Q: One lysine on this target, filamentous hemagglutinin from Pseudomonas or a portion of it, sits in a cluster of aspartates from an antibody Fv.

The target sequence: MKRLGVPDNAAGRQMLTDHLALSAKTEGNVINTFSNQYGKFEVKESLFVGPSGKAANFQSTFQVLGDGTRKLSTVIPLH

The starting Fv: VH: QVQLVQSGAEVKKPGSSVKVSCKASGGSISDSAVHWVRQAPGQGLEYLGYIDTTENTANYNEKFKGRVTITADKSTSTAYMELSSLRSEDTAVYYCARNSIVELTPTDYYWGQGTMVTVSS VL: DVVMTQSPLSLPVTLGQPASISCRSSQSLEDFDGDQLLYWFQQRPGQSPRRLIYKASNRDSGVPDRFSGSGSGTDFTLKISRVEAEDVGVYYCMQPLHFPYTFGQGTKLEIK

Modelled complex:
């Protein structure tokens, strides 16, 4: 996250939380699905542009709960 | 203050279909799961399915697959449930309920007022 | 489907006394992070259901502190420390972890 200019504080954490909430809500960004003992999961791809103007591709894994709720499991920044 | 307002009570004959609407007031149904649950007189709650309004995909309880269709119209903030091939045992109050699809923050869980559907010959 | 089993199904209680409702699931409701994905709903006579408890033990906004939830895995409990007249209704447990989500049979709470 340093390359992207995301501060290591509450503001930086909120910035990432807002992006991942948007990714969870975005249509058509699912690149993979899988299941395990905890149910179904979706991997979503999103482009995050940081305060530095530099970007990273995020692969974020969301559990799809039985009520349709997307719960964040993991985030993998690429590049 | 999101409110879910459902269409009015209906009386239907066996073999027909019913379509119940659920309109969000004071908010939107975008980025939501809209669920449908019914309750026969004096009985418990029975789950029909939901629509994910982000992915625009419906998910049905297998018990009702083939008879139930759940849709949403984001432009009018309204979800619909249609139940076909009605039987007397489908007589129930039908509820819609909504939650946000994002669990990253606490979410609200809202219910409509219910729609009585009576199936009689 | 995950089967949710409540006991008792009928619960007459003297006003001001405690009440306790059990809910058992056919599968663990523990999520990957330790969250216990179990909701409790209250349905007062003639009204829509209202969520009281989420994630087994957290009260929703506006829910009196006389309501408490506990439990983990497959065994869960809703307690009312002192029953009031307004608590009359049917109580349901529900799991949102595995689709389709499923409800217990309901527990009818009455003042005797």
């Amino acid at each position: 996250m340093k390359r992207l200019g995301v501060p290591d504080n509450a503001a930086g954490r909120q910035m990432l939380t807002d992006h991942l909430a948007l990714s969870a809500k975005t249509e058509g960004n699912v690149i993979n699905t899988f299941s395990n003992q905890y149910g179904k999961f979706e991997v979503k791809e999103s482009l995050f542009v940081g305060p530095s103007g530099k970007a990273a591709n995020f692969q974020s894994t969301f559990q799809v709960l039985g009520d349709g709720t997307r719960k964040l499991s993991t985030v993998i920044p690429l590049h | 203050q999101v409110q879910l307002v459902q269409s009015g009570a209906e009386v239907k004959k066996p073999g027909s279909s019913v379509k119940v609407s659920c309109k969000a007031s004071g908010g939107s149904i975008s980025d939501s799961a809209v669920h449908w649950v019914r309750q026969a007189p004096g009985q418990g709650l029975e789950y029909l399915g939901y629509i994910d309004t982000t992915e625009n995909t419906a998910n049905y309880n297998e018990k009702f697959k083939g008879r139930v269709t759940i849709t949403a119209d984001k432009s009018t903030s309204t979800a619909y449930m249609e139940l076909s091939s009605l039987r007397s045992e489908d007589t129930a109050v039908y509820y819609c309920a909504r939650n946000s699809i994002v669990e990253l923050t606490p979410t609200d869980y809202y219910w409509g007022q219910g729609t009585m559907v009576t199936v009689s010959s | 489907d995950v089967v949710m089993t409540q006991s008792p199904l009928s619960l007459p209680v003297t006003l001001g006394q405690p009440a306790s409702i059990s809910c058992r699931s056919s599968q663990s409701l523990e999520d990957f992070d330790g969250d216990q994905l179990l909701y409790w709903f209250q349905q007062r006579p003639g009204q829509s259901p209202r969520r009281l408890i989420y994630k087994a033990s957290n009260r929703d906004s506006g829910v009196p502190d006389r309501f408490s939830g506990s439990g983990s895995g497959t065994d869960f409990t809703l307690k009312i420390s002192r029953v009031e007249a307004e608590d009359v209704g049917v109580y349901y447990c529900m799991q949102p972890l595995h689709f389709p989500y499923t409800f217990g049979q309901g527990t009818k709470l009455e003042i005797k």

How should I read its variants?

A: Every structure and binding outcome here comes from prediction, and none is measured. H: and L: mark the antibody's heavy and light chains, and target residues have no prefix. Numbering is sequential along each chain.

Q: L:L37 in CDR-L1 rests against L65. With L:L37→Y, would the antibody be expected to hold the target more firmly?

A: Yes, more firmly in the prediction, and this variant becomes the current lead. The tyrosine keeps the L65 contact, lies against K71 and hydrogen-bonds to it. A ring with a polar tip probably suits this pairing of leucine and lysine.

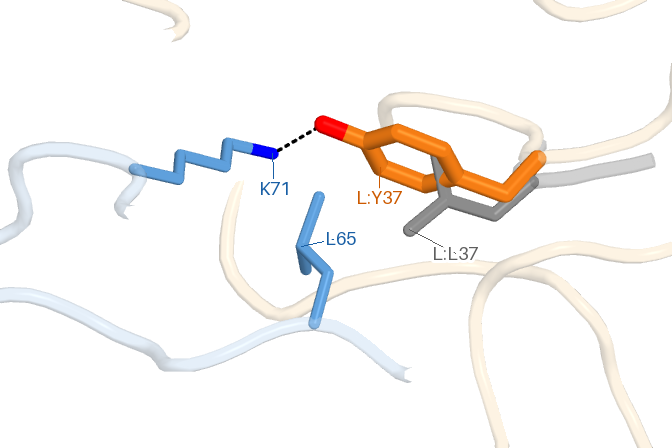
L:L37→Y beside L65 and K71, with the old side chain gray, the new one orange and target residues blue. The close-ups each come from a single predicted structure, whose polar contacts are dashed; the text goes by what most predictions agree on, which may be fewer bonds.

Q: L:P96 in CDR-L3 touches D67 and makes backbone hydrogen bonds with G66 and D67. What is the expected outcome of L:P96→N?

A: Improved binding is predicted, so the edit is carried forward. The asparagine keeps the backbone bond to G66 and hydrogen-bonds to both the side chain and backbone of D67. That may outweigh the loss of L:L97's backbone bond to G66.

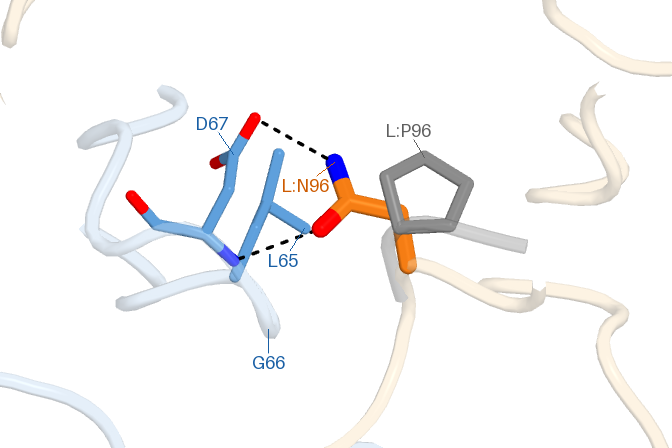
L:P96→N with L65, G66 and D67.

Q: H:T54 touches K25 and T26, H:N99 hydrogen-bonds to T69, and H:I101 lies against R70, bonded backbone to backbone. Is H:T54→W + H:N99→S + H:I101→D predicted to bind more tightly than the current lead?

A: No; predicted binding is far weaker. The variant cannot be placed reliably on the target, so no contacts explain the drop or single out an edit.

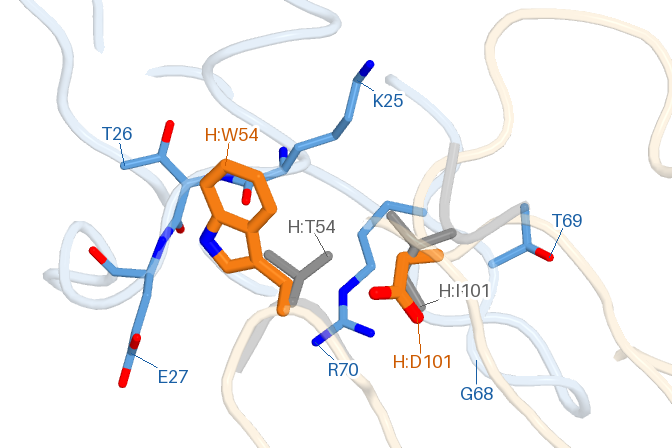
H:I101→D and H:T54→W laid onto the earlier design's pose, near K25, T26, T69 and R70.

Q: In CDR-L3, L:N96 bonds to G66 and D67, L:F99 touches G66, and L:Y101 touches both. Is weaker binding expected from L:N96→P + L:F99→Q + L:Y101→V?

A: No; better binding is expected, and this becomes the current lead. The proline's backbone bonds return, as does that of L:L97. The glutamine only grazes K40 and G66, while the valine sits against D67. Smaller side chains may let the loops settle together, though this comparison alone cannot apportion credit.

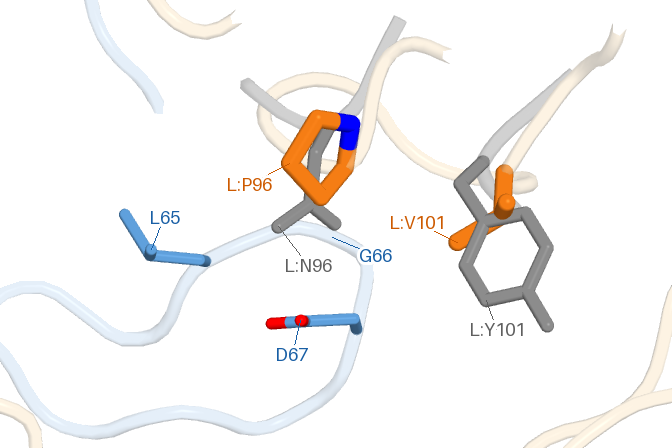
L:N96→P and L:Y101→V with L65, G66 and D67.

Q: Given that light contact with K40 and G66, should L:Q99→F go into affinity maturation?

A: It is optional; predicted binding seems unaffected, and glutamine stays. Phenylalanine regains the G66 contact to no evident benefit. This variant also differs from the L:L37→Y design only by L:Y101→V, which indirectly points to the valine as the useful part of the preceding combination.

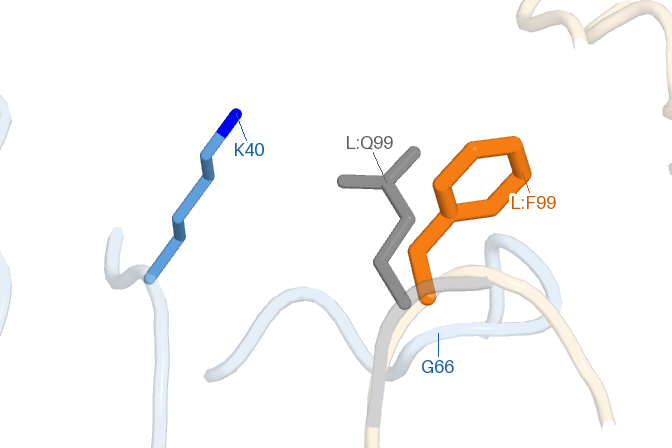
L:Q99→F near K40 and G66.

Q: H:D52 in CDR-H2 forms a salt bridge with R70. What's the likely effect of H:D52→Y?

A: No real change is predicted, so the aspartate remains. The tyrosine leans on R70, and H:E55 also loses a salt bridge to that arginine. Aromatic contact may roughly compensate for the lost charge pairing.

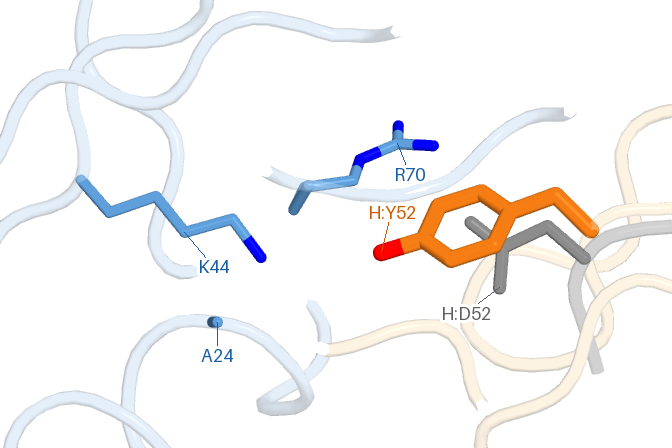
H:D52→Y with A24, K44 and R70.

Q: H:H35 and L:V101 both touch D67, while L:D31 hydrogen-bonds to Q63 and pairs with the charge of K71. Would H:H35→N + L:D31→M + L:V101→N be expected to give a firmer hold?

A: No, a far looser one is predicted. H:N35 scarcely reaches D67, and L:N101 shifts to G66. The methionine meets Y38, Q63 and K71 without the aspartate's polar bonds. Disturbing the partners of D67 and K71 together is a plausible cause.

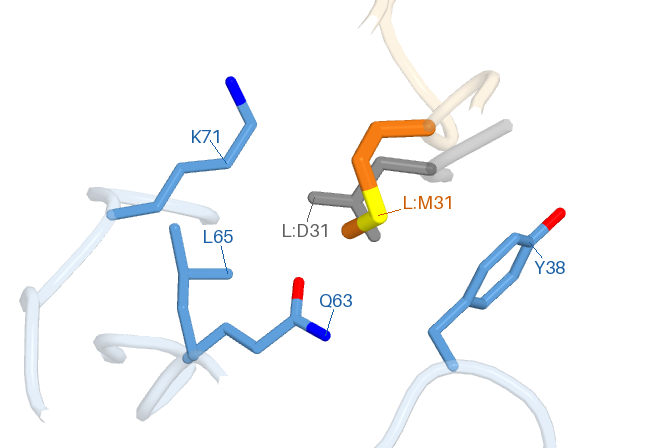
L:D31→M among Y38, Q63, L65 and K71.

Q: H:V102 touches A21, A24 and K25, and H:E103 touches K71 and bonds to R70's backbone. L:F32 nestles among Y38, F41, Q63, K71 and S73. What is expected of H:V102→M + H:E103→Q + L:F32→L?

A: Predicted binding is much diminished. The methionine keeps the valine's helix contacts, but the glutamine loses the backbone bond, and the leucine retains only Y38. Those losses seem the likelier causes, although neither is isolated.

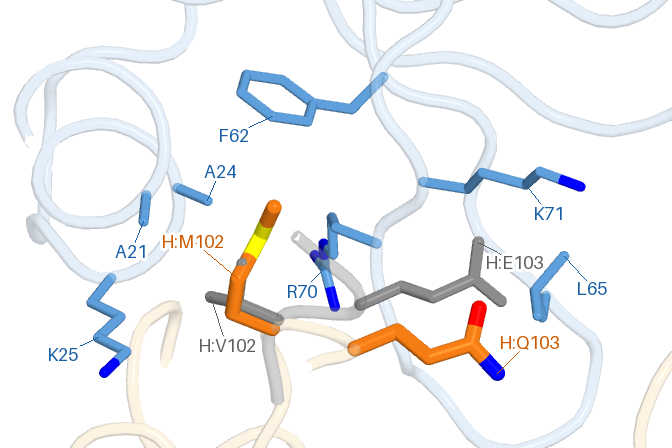
H:V102→M and H:E103→Q with A21, A24, K25, R70 and K71.

Q: H:T105 has no lasting target contact, and L:Q99 brushes K40 and G66. Is H:T105→V + L:Q99→Y predicted to bind more tightly than the current lead?

A: No, computed binding is essentially unchanged, and neither edit is kept. The valine stays clear of the target, and the tyrosine rests on G66 as phenylalanine does. A ring here again appears to add little.

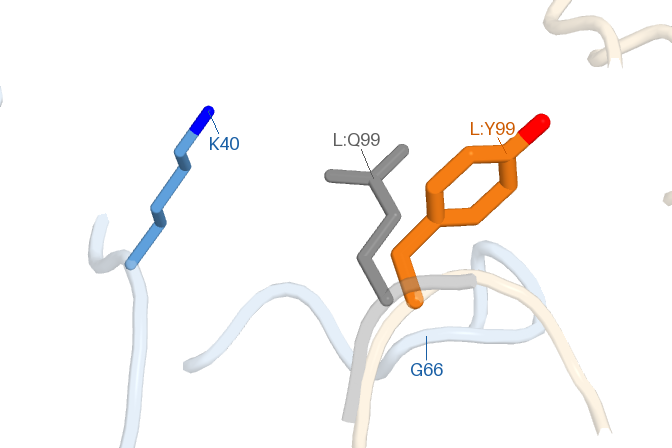
L:Q99→Y beside K40 and G66.

Q: H:L104 in CDR-H3 sits against L20, A21 and L72. Is H:L104→I predicted to give weaker binding?

A: No, comparable binding is expected, and leucine stays. Isoleucine keeps L20 and L72 and trades A21 for T17. This largely hydrophobic patch seems to accept either branching pattern.

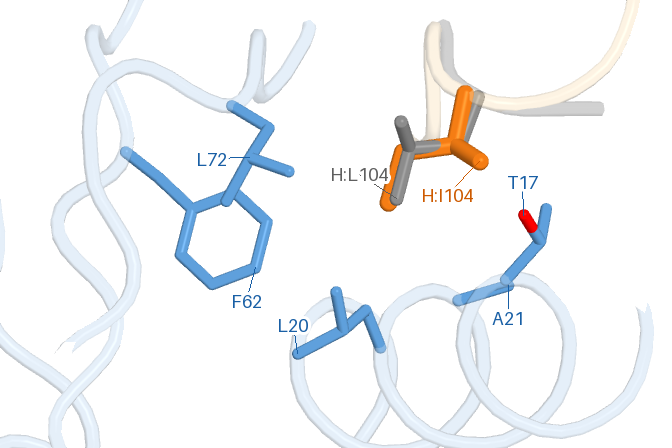
H:L104→I with T17, L20, A21 and L72.

Q: Take that same leucine, the L:F32 ring between Y38 and K71, and L:D35, which has a salt bridge to K71. Should H:L104→Q + L:F32→L + L:D35→Y go forward?

A: No; it is predicted to undermine binding. Neither H:Q104 nor L:Y35 keeps a stable contact, and L:L32 again reaches only Y38. Lost hydrophobic burial and lost charge pairing could both contribute.

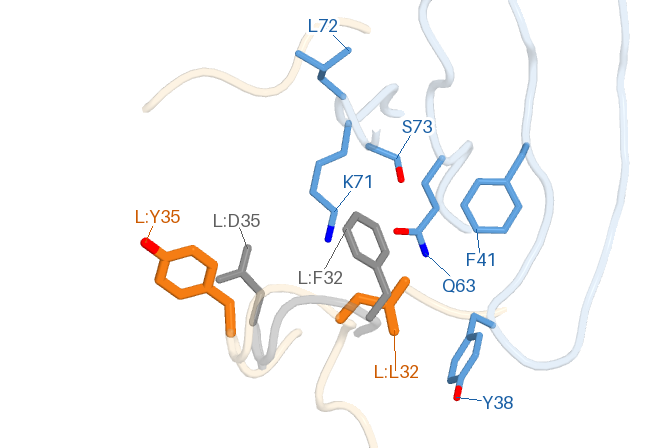
L:F32→L and L:D35→Y with Y38, F41, Q63, K71 and S73.

Q: H:D31 in CDR-H1 touches K25, and H:N99 in CDR-H3 hydrogen-bonds to T69. What's the likely effect of H:D31→G + H:N99→H?

A: A gain in binding is predicted, making this the current lead. The glycine hardly meets K25, while the histidine lies against D67 and hydrogen-bonds to its side chain and backbone. H:H35 also regains its bond to that backbone. Fuller engagement of D67 is the likely reason, but the edits are not separated.

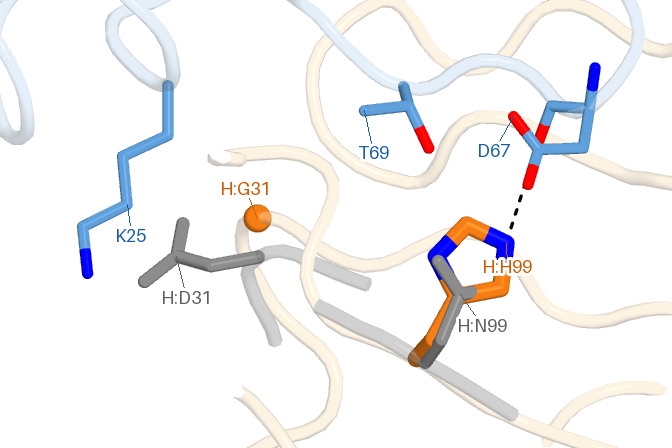
H:N99→H and H:D31→G with K25, D67 and T69.

Q: L:Y37 touches L65 and hydrogen-bonds to K71, while L:Y39 skims D67. Would L:Y37→W + L:Y39→N be expected to hold the target more firmly?

A: No, about as firmly in the model, so both tyrosines stay. The tryptophan keeps L65 but loses K71, and the asparagine makes no persistent contact. L:D31 and L:D33 now press against K71, which may compensate.

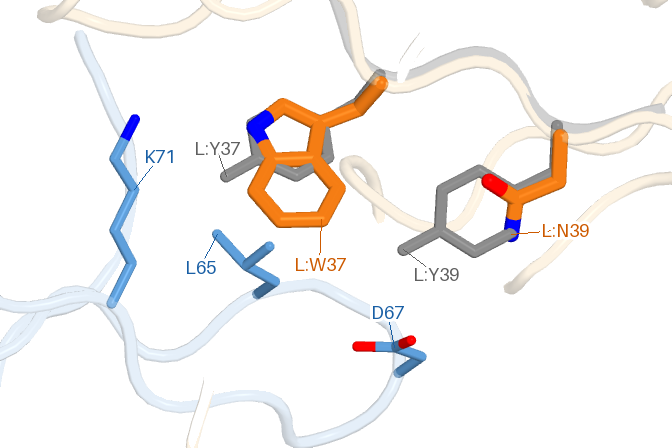
L:Y37→W and L:Y39→N near L65, D67 and K71.

Q: H:S100 just reaches T69, H:I101 touches K25 and bonds to R70's backbone, and L:D33 has a salt bridge to K71. What is expected of H:S100→I + H:I101→L + L:D33→T?

A: Diminished binding is predicted. H:I100 finds no steady partner, and H:L101 keeps the backbone bond but moves from K25 to G68. The threonine offers K71 a hydrogen bond in place of the salt bridge. The missing charge, reduced contact with K25, or both may be responsible.

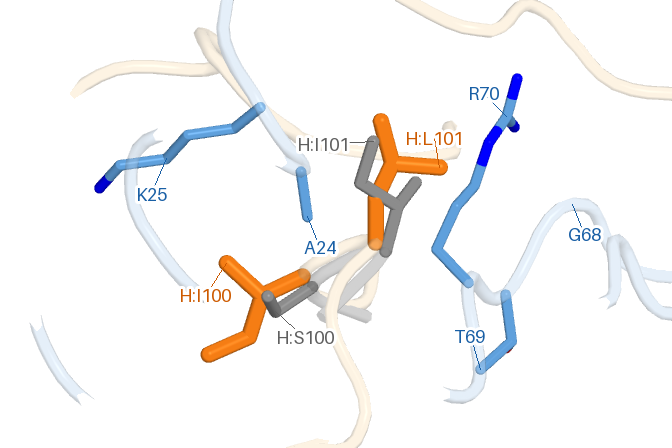
H:I101→L and H:S100→I with K25, G68, T69 and R70.

Q: H:A33 grazes D67, H:Y50 covers D67 and G68, and L:D33 still pairs with K71. Is H:A33→Y + H:Y50→Q + L:D33→Y predicted to bind more tightly?

A: No; modelled binding is much weaker, despite new hydrogen bonds from H:Y33 to R70, H:Q50 to G66's backbone and L:Y33 to S73. The L:D33 salt bridge disappears, as do the bonds from H:H99 to D67's side chain and L:D31 to Q63. The new bonds apparently cannot replace what they displace.

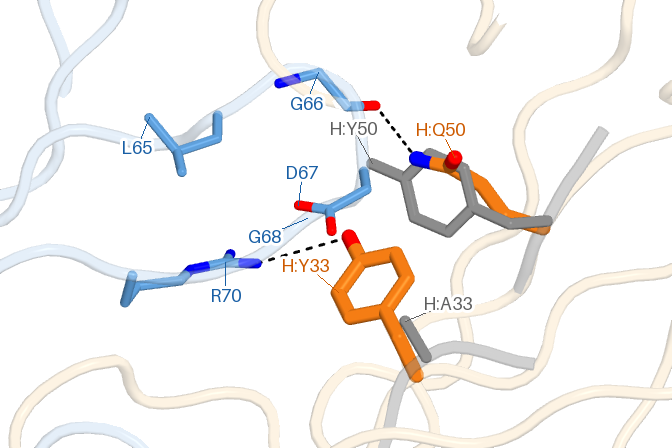
H:Y50→Q and H:A33→Y with G66, D67, G68 and R70.

Q: L:D35 in CDR-L1 forms a salt bridge with K71. Would weaker binding be expected from L:D35→E?

A: No, similar binding is predicted, and aspartate stays. The longer glutamate makes only glancing contact with K71. This salt bridge may be dispensable while the negative charge and neighbouring aspartates remain.

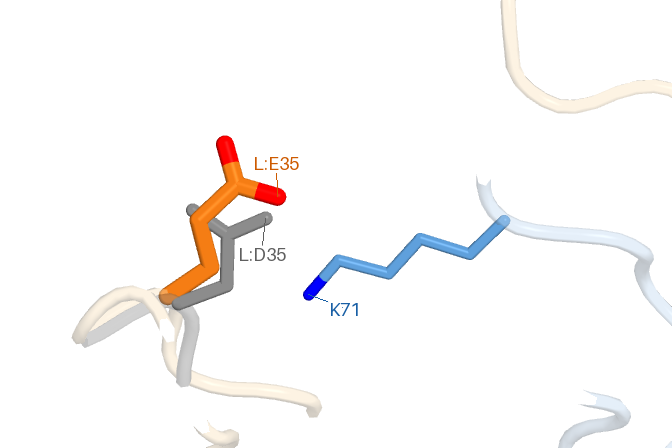
L:D35→E beside K71.

Q: Which design comes out best overall?

A: The one carrying H:D31→G + H:N99→H + L:L37→Y + L:F99→Q + L:Y101→V. It is predicted to bind far better than the start, with moderate confidence in the modelled interface.

Its sequence: VH: QVQLVQSGAEVKKPGSSVKVSCKASGGSISGSAVHWVRQAPGQGLEYLGYIDTTENTANYNEKFKGRVTITADKSTSTAYMELSSLRSEDTAVYYCARHSIVELTPTDYYWGQGTMVTVSS VL: DVVMTQSPLSLPVTLGQPASISCRSSQSLEDFDGDQYLYWFQQRPGQSPRRLIYKASNRDSGVPDRFSGSGSGTDFTLKISRVEAEDVGVYYCMQPLHQPVTFGQGTKLEIK

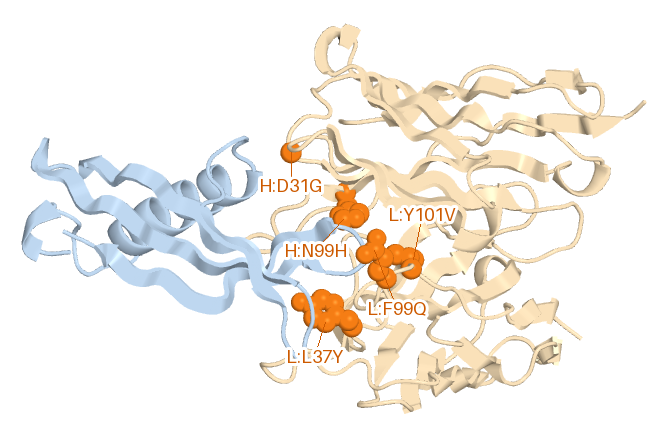
The whole final complex, with the target pale blue, the antibody pale orange and side chains that differ from the start as orange spheres.

Q: What does this target want from a binder?

A: The predictions favor close engagement of the stretch from L65 to K71. Around K71, they favor acidic L:D31 and L:D33, with aromatic rings at L:F32 and L:Y37, where tryptophan also serves in the combination tried. Around D67, they favor hydrogen-bonding histidines, H:H35 and H:H99, and the compact L:V101. Backbone bonds run from CDR-L3 to G66 and D67 and from CDR-H3 to R70, while hydrophobic H:V102 and H:L104 cover the helix around A21.

There appears to be room for a ring at L:Q99, tyrosine at H:D52, isoleucine at H:L104 and glutamate at L:D35. The predictions disfavor combinations that strip negative charge from around K71, replace L:F32 with leucine or disturb the partners of D67, though these warnings rest on grouped edits whose individual costs are uncertain.